# Shaping an antibody Fv against ribonuclease VapC

The target was ribonuclease VapC from Microbacteriaceae.

Target sequence: MIIVDTNVWSESLRPQPDQAVLAWLREQHREAHLAVTTVHELQFGVLNMPEGARKESLERAVSRMLVQLAPRVISYDYAAAIAHAELRHHARETGRAISSEDGQILAIAALNGASIATRNVRDFDGFGVPIVNPWEAS

Starting Fv, numbered sequentially along each chain: VH: QVQLQQSGAELVKPGASVKLSCKASGYISPASNMNWVRQRPEQGLEWIGWINYYYGNTQYNEKFKGKATLTTDTSSSTAYMQLSRLTSEDSAVYFCARQVPYVGMAYWGQGTLVTVSA VL: DIVMTQSPATLSVTPGDRVSLSCRASQSILSDLHWYQQKSHESPRLLIKYASELESGIPSRFSGSGSGSDFTLSINSVEPEDVGVYYCQNLYSLPFTFGAGTKLELK

In silico complex, binder last:
Amino acid sequence: MIIVDTNVWSESLRPQPDQAVLAWLREQHREAHLAVTTVHELQFGVLNMPEGARKESLERAVSRMLVQLAPRVISYDYAAAIAHAELRHHARETGRAISSEDGQILAIAALNGASIATRNVRDFDGFGVPIVNPWEAS
Amino acid sequence: QVQLQQSGAELVKPGASVKLSCKASGYISPASNMNWVRQRPEQGLEWIGWINYYYGNTQYNEKFKGKATLTTDTSSSTAYMQLSRLTSEDSAVYFCARQVPYVGMAYWGQGTLVTVSA
Amino acid sequence: DIVMTQSPATLSVTPGDRVSLSCRASQSILSDLHWYQQKSHESPRLLIKYASELESGIPSRFSGSGSGSDFTLSINSVEPEDVGVYYCQNLYSLPFTFGAGTKLELK
Repeated sequence: MIIVDTNVWSESLRPQPDQAVLAWLREQHREAHLAVTTVHELQFGVLNMPEGARKESLERAVSRMLVQLAPRVISYDYAAAIAHAELRHHARETGRAISSEDGQILAIAALNGASIATRNVRDFDGFGVPIVNPWEAS
Repeated sequence: QVQLQQSGAELVKPGASVKLSCKASGYISPASNMNWVRQRPEQGLEWIGWINYYYGNTQYNEKFKGKATLTTDTSSSTAYMQLSRLTSEDSAVYFCARQVPYVGMAYWGQGTLVTVSA
Repeated sequence: DIVMTQSPATLSVTPGDRVSLSCRASQSILSDLHWYQQKSHESPRLLIKYASELESGIPSRFSGSGSGSDFTLSINSVEPEDVGVYYCQNLYSLPFTFGAGTKLELK
């Protein structure tokens, strides 16, 4: 199981996506999952776009993607909240900053014994969750 | 404080299967993973895979897929590794090691010797 | 897979010596490198986590340094009980590969 961060999924929605990332996503199609946090981030990102044809096009693309990925969405449940609290406590003790969104994704990954795929490896490093960077996976 | 107690030594014939156990005592975070590590005679350490205690999800070293099967029994805080279709190359000491959340493999079992002999 | 290369394979020392053990990863693993000590007929023991963090209960003569792909375990004054094999391990990405080990022995 690989929890794929928002920036990896967002790459597939760009006008000229990185072909290595797309190839990686195709190769990992059976293992790739997403935290419910990523659902929130993708939807919010679209809603914040300026009105116009680009926004309307991206709304349809994100909607279609989320329908297809729905069985692979992992919720932030009671156990994830416990794991997140332990993670956040560790971050404070080690002087590490972590956003609420990244903390939720980390907690979901840790609770599920999963890896995280992300471009922002430093944001997730040092929490005991294995990391893959699809931009550097060859 | 976590302690890991592994099952006793196994002597088996080629082609057999064996199921090793690792019982944990103390607090188990839901994010904890039980790792399994092989050490063949006069050789180093090889990571086999891990199992997540809460959901039972597994990650395997590709080298051990089809050889090792990891399971848990949460009611007894016990992790299991089944080794299938044993050959003499599977003769080794097998360790369990618990990854404490957000730190490395801090707790190790005493190891289980598996000897595969015709 | 990330290959972990340790050197030297064997290090013969006298008590009181300062020693350094090298570990190199085949690609950057940031600081997700962990060091273990294994004494004869014992389980591995975690010494250093995240390249430089001394595990609780480990003597202060042990230290770790490095990041990226090059790492060092140092013992600033070797004691006779330090005899054993020292392993580095990648915990950055799966599989969690170990180095082949450095055997520390007394002259």

All structures and effects described here came from comparing computed models, and none was measured.

## CDR-H3 and the light-chain loops

The first step combined VH Y102I with VL S93R. The tyrosine had lain against the target's helical E86 and H90, while the serine only grazed its P130 and I131. In a word, the prediction was worse, and by a wide margin. The model could not place the variant reliably. Losing the ring was a plausible cause, but so was adding a bulky arginine.

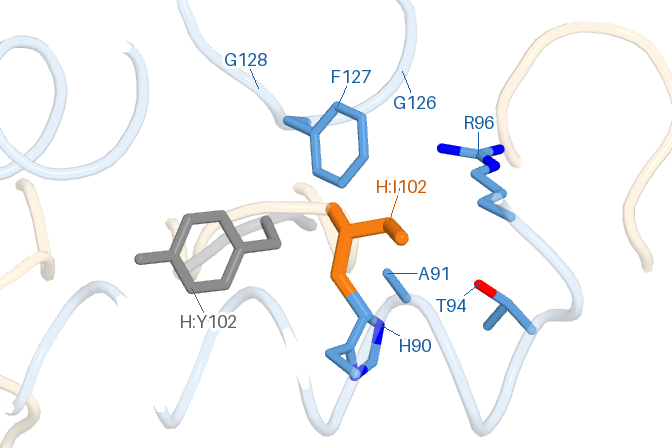
VH Y102I near target H90, T94 and F127, with the old side chain gray, the new one orange and target residues blue. Here and below, any dashes link polar atoms that lie close in one sampled model; the discussion ignores those that don't recur across predictions.

Next came VL S31L with VL Y92P. The serine had brushed target D125, and the tyrosine had rested on target I131, sharing a backbone hydrogen bond with it. Predicted binding fell far behind that of the parent, the best design so far. Again no dependable pose emerged. Proline lacks an amide hydrogen and constrains the backbone, so it may have spoiled that pairing, though the leucine could also have contributed.

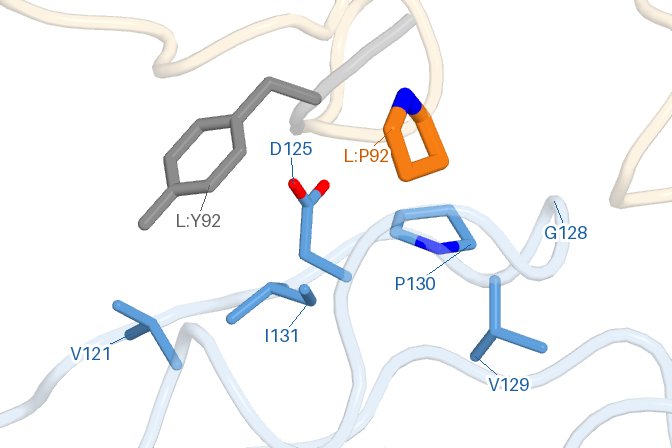
VL Y92P, laid onto the earlier design's pose, near target P130 and I131.

## Around target A110 and P130

VH A31I enlarged a CDR-H1 residue that had touched only target A110. This variant was a stronger predicted binder and became the parent. The isoleucine reached target A83, L87, A110 and L111, probably filling a hydrophobic patch that alanine was too small to cover. The gain came despite lost hydrogen bonds from VH Y27 to target E86 and from VH Y55 to target D77.

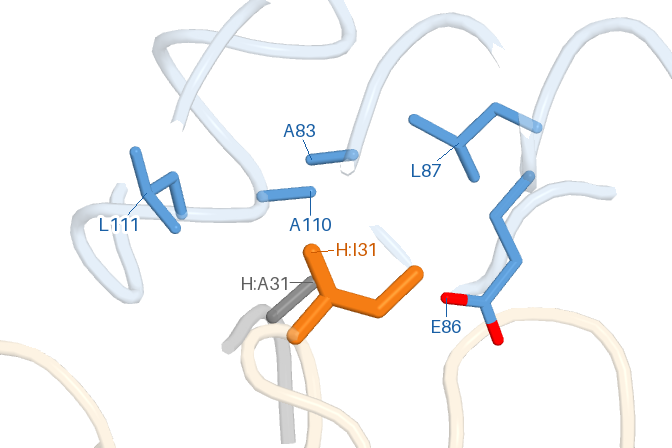
VH A31I among target A83, E86, L87, A110 and L111.

VL F96M replaced a CDR-L3 ring that had leaned on target P130. It left predicted binding essentially unchanged and was not kept. Methionine found no lasting contact, which suggested that the ring had contributed little.

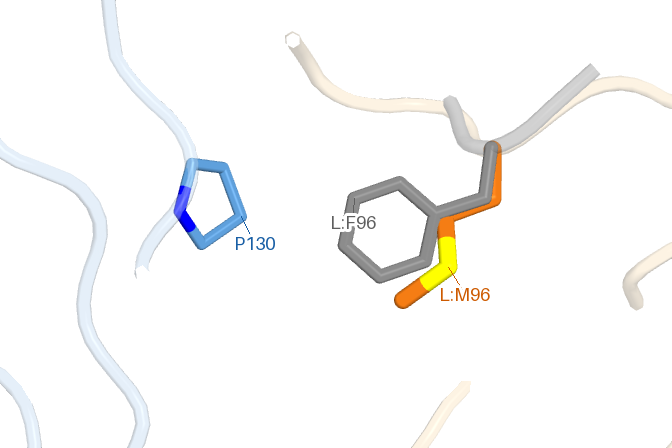
VL F96M beside target P130.

The following step paired VH P101V with VL D32E. The proline had packed on target G128, with a backbone hydrogen bond to it, and the aspartate had sat near the like charge of target D125. The computed verdict was a gain, and both were carried forward. Valine gave up the hydrogen bond but spanned target A110 and G128. Glutamate, still near D125, bonded to the backbone of target G126. Either new contact could have helped.

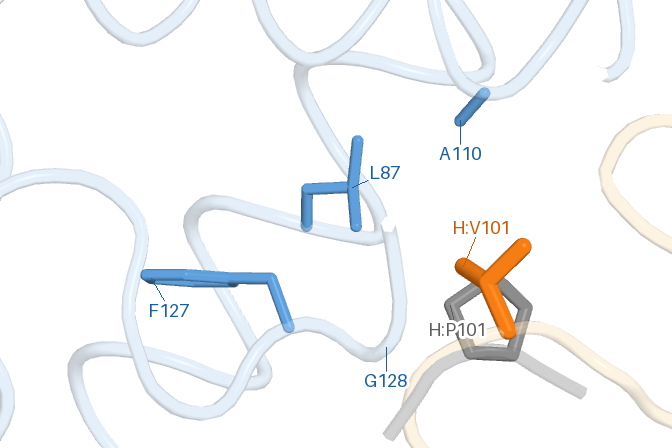
VH P101V with target L87, A110, F127 and G128.

## CDR-H2 and target L111 to G113

VH N52Y replaced an asparagine that had hydrogen-bonded to the target's L111 backbone and nestled against its N112 and G113. My one word for this prediction would be worse, and heavily so. The ring touched target A110, L111 and G113, but VH W50 and VH N57 lost their bonds to the target backbone, and VH I31 lost target L111. Tyrosine was probably too large, displacing its neighbors.

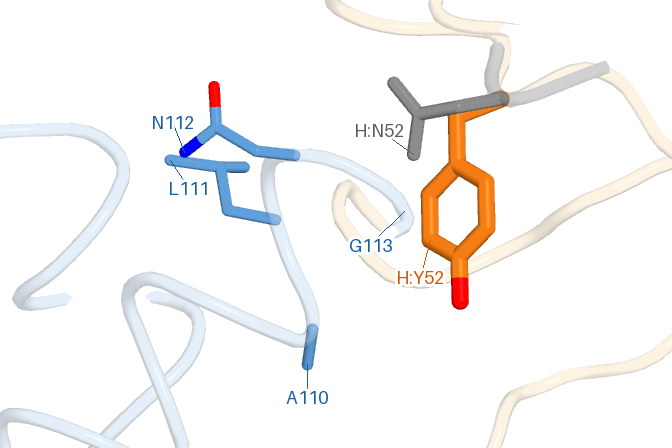
VH N52Y against target A110, L111, N112 and G113.

The same asparagine was then replaced in VH N52A, alongside VL F96L at the ring touching target P130. Modelled binding surpassed the parent's, and both replacements stayed. Alanine hardly met the target and leucine made no stable contact, yet VH Y55 regained its hydrogen bond to target D77 and VH N57 formed one to target N112. A smaller residue may have let CDR-H2 settle, although its share could not be separated from the leucine's.

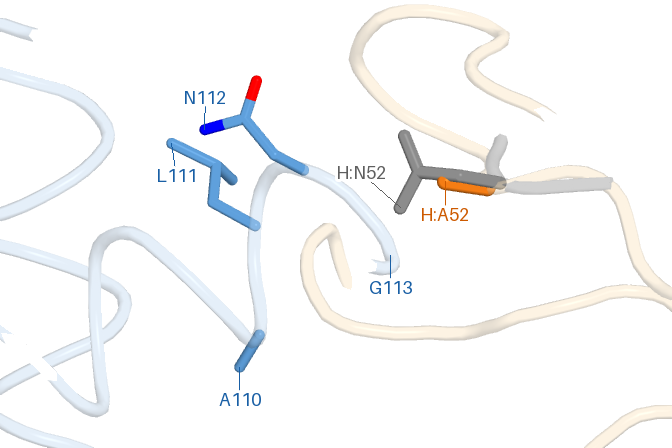
VH N52A facing target A110, L111, N112 and G113.

VH Y55P came with VL Y92N. The VH tyrosine had bonded to target D77 and covered L111 and N112, while the VL tyrosine had lain along target I131. The variant was a much weaker predicted binder. Proline retained only target N112, and neighboring VH Y54 came away from target A79 and L111. Asparagine kept the backbone bond to I131 but not the packing. A distorted CDR-H2, the missing VL ring, or both could have explained the loss.

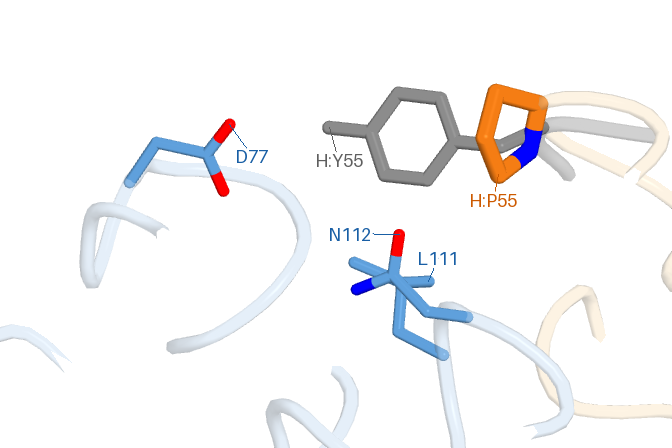
VH Y55P near target D77, L111 and N112.

VH A52N restored the asparagine where alanine had skimmed target L111 to G113, and VL L94Q replaced a leucine resting on target P130. Together they sharply weakened predicted binding. Asparagine recovered its backbone bond, but VH I31 lost target L111, VH Y55 lost target D77, and VH Q59 lost target M1. That fitted crowding at VH position 52, although glutamine, still on P130, may also have been a poor partner for a nonpolar ring.

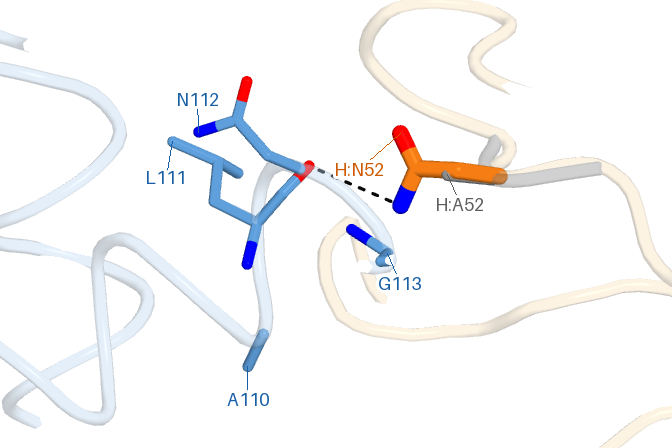
VH A52N beside target A110, L111, N112 and G113.

## The target loop around G128

VH V101E put a charge where valine had bridged target A110 and G128. The modelled verdict was a loss. Glutamate touched target A110 and V129 and made a backbone bond with G128, but VH Y102 lost its hydrogen bond to target E86. A carboxylate was probably ill suited to this largely nonpolar spot.

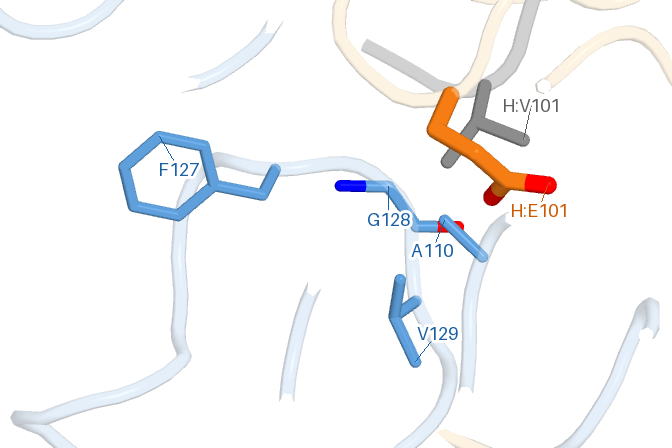
VH V101E with target A110, F127, G128 and V129.

VL Y50H shrank a ring that had covered target G126 and G128 and bonded to the G128 backbone. I would sum up the prediction as neutral, and the tyrosine stayed. Histidine held only G126, but VL S31 gained hydrogen bonds to target D125 and VL E32 gained one to the target's F127 backbone, perhaps compensating.

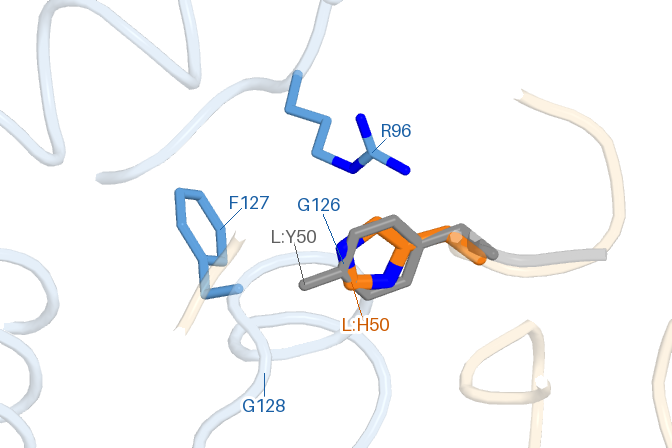
VL Y50H near target R96, G126, F127 and G128.

VH V101P returned proline to the position spanning target A110 and G128. Predicted binding trailed the parent's. Proline kept G128 but missed A110. Because this replacement came alone, it supported a contribution from valine to the earlier paired gain, probably through nonpolar contact with A110.

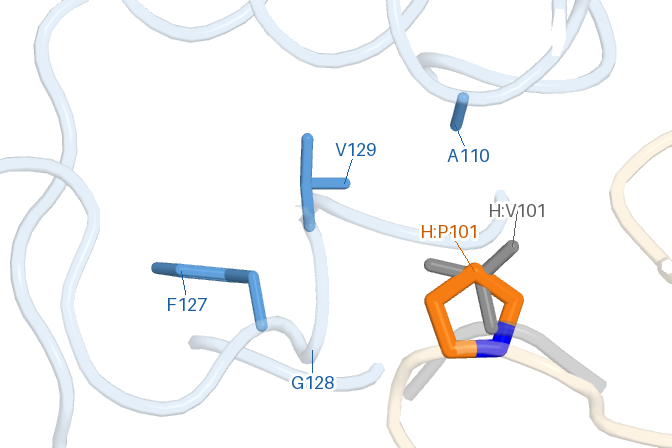
VH V101P with target A110, F127, G128 and V129.

## Target D77 and the helix bearing E86

VH S29R was combined with VH Y55D. The serine had hydrogen-bonded to target E86, and the tyrosine had engaged target D77, L111 and N112. The variant was much like the parent in predicted binding and was set aside. Arginine formed a salt bridge with E86, aspartate touched only N112, and VH Y54 took over the bond to D77. Gains and losses may have cancelled.

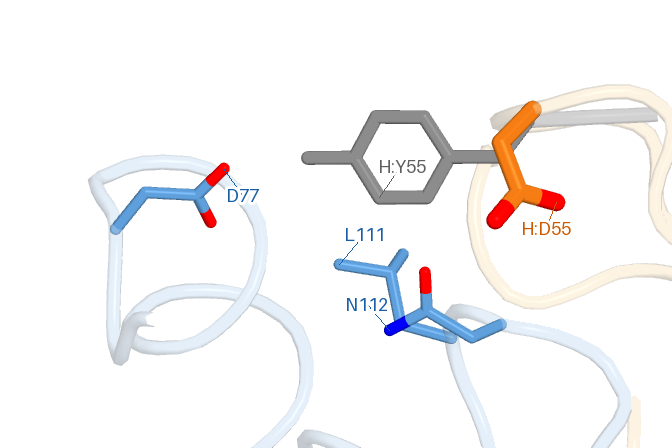
VH Y55D near target D77, L111 and N112.

VH Y55K removed the same tyrosine contacts, accompanied by VL S31T at the serine grazing target D125. The pair left modelled binding about where it was, and neither was adopted. Lysine made no persistent contact, even with acidic D77, and threonine still only brushed D125. VH Y54 again bonded to D77, which may explain why the neighboring ring was dispensable.

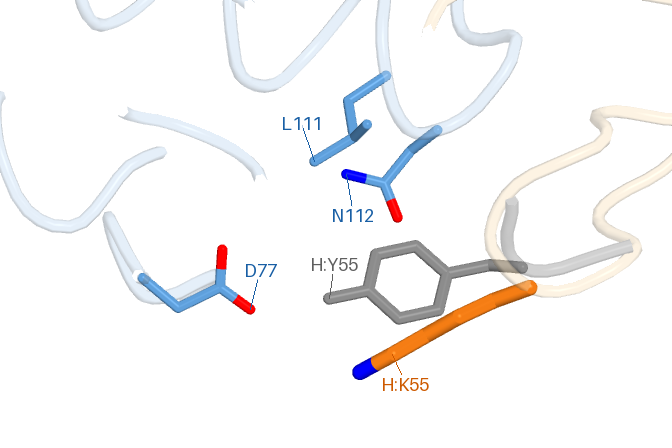
VH Y55K near target D77, L111 and N112.

VH Y102K replaced a tyrosine that by then bonded to target E86 and packed against target L87, H90 and F127. The computed verdict was a large loss. Lysine traded those contacts for a salt bridge with target E93, and VH V101 slipped off target A110 and G128. The ring had probably anchored CDR-H3, a reading consistent with the earlier isoleucine variant.

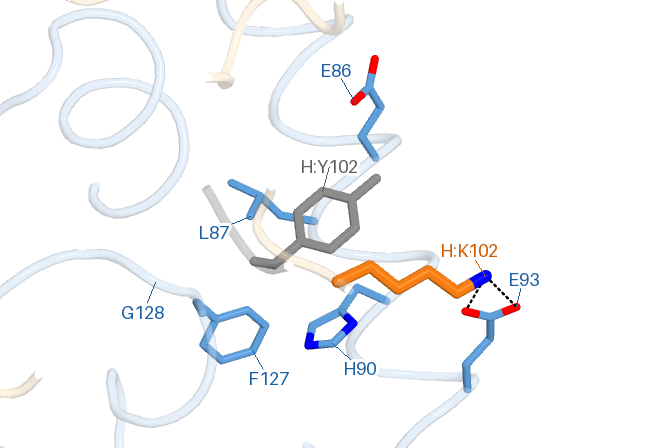
VH Y102K among target E86, L87, H90, E93, F127 and G128.

VH Y54I replaced a ring lying across target A79 and L111. In a word, the predicted result was worse. Isoleucine kept L111 but not A79, and VH Y55 lost its packing on target N112. Hydrophobicity apparently did not suffice without the ring's reach.

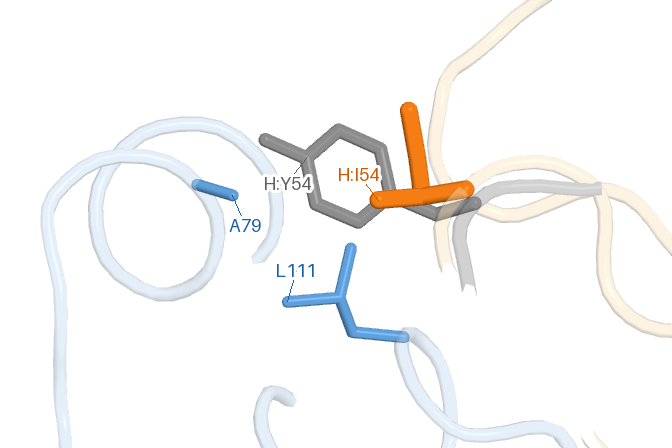
VH Y54I beside target A79 and L111.

## The resulting interface

The best design carried VH A31I, N52A and P101V with VL D32E and F96L. It had a confidently modelled interface and was predicted to bind far better than the starting Fv.

Final sequences: VH: QVQLQQSGAELVKPGASVKLSCKASGYISPISNMNWVRQRPEQGLEWIGWIAYYYGNTQYNEKFKGKATLTTDTSSSTAYMQLSRLTSEDSAVYFCARQVVYVGMAYWGQGTLVTVSA VL: DIVMTQSPATLSVTPGDRVSLSCRASQSILSELHWYQQKSHESPRLLIKYASELESGIPSRFSGSGSGSDFTLSINSVEPEDVGVYYCQNLYSLPLTFGAGTKLELK

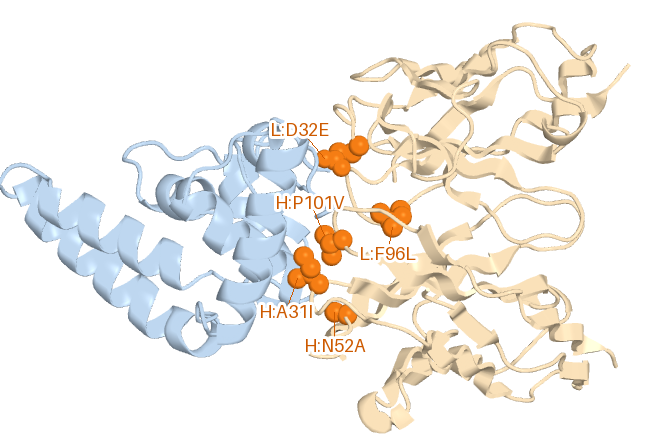
The whole final complex, with the target pale blue, the binder pale orange and side chains that differ from the start as orange spheres.

Against this target, the predictions favored branched hydrophobic residues at VH 31 and VH 101, covering the target's patch from A83 and L87 to A110 and L111. They favored tyrosine at VH 102, against target E86, L87, H90 and F127, and at VH 54, across target A79 and L111. A small residue at VH 52 appeared to leave room for neighboring hydrogen bonds to the target backbone. VL Y92 and VL L94, on target I131 and P130, seemed worth preserving, though neither was changed alone. VH 55, VL 50 and VL 96 tolerated some variation.

The predictions argued against bulk at VH 52, glutamate or proline at VH 101, and giving up the VH 102 ring for a salt bridge. Less certainly, since each came with a second replacement, they also argued against proline at VH 55 or VL 92.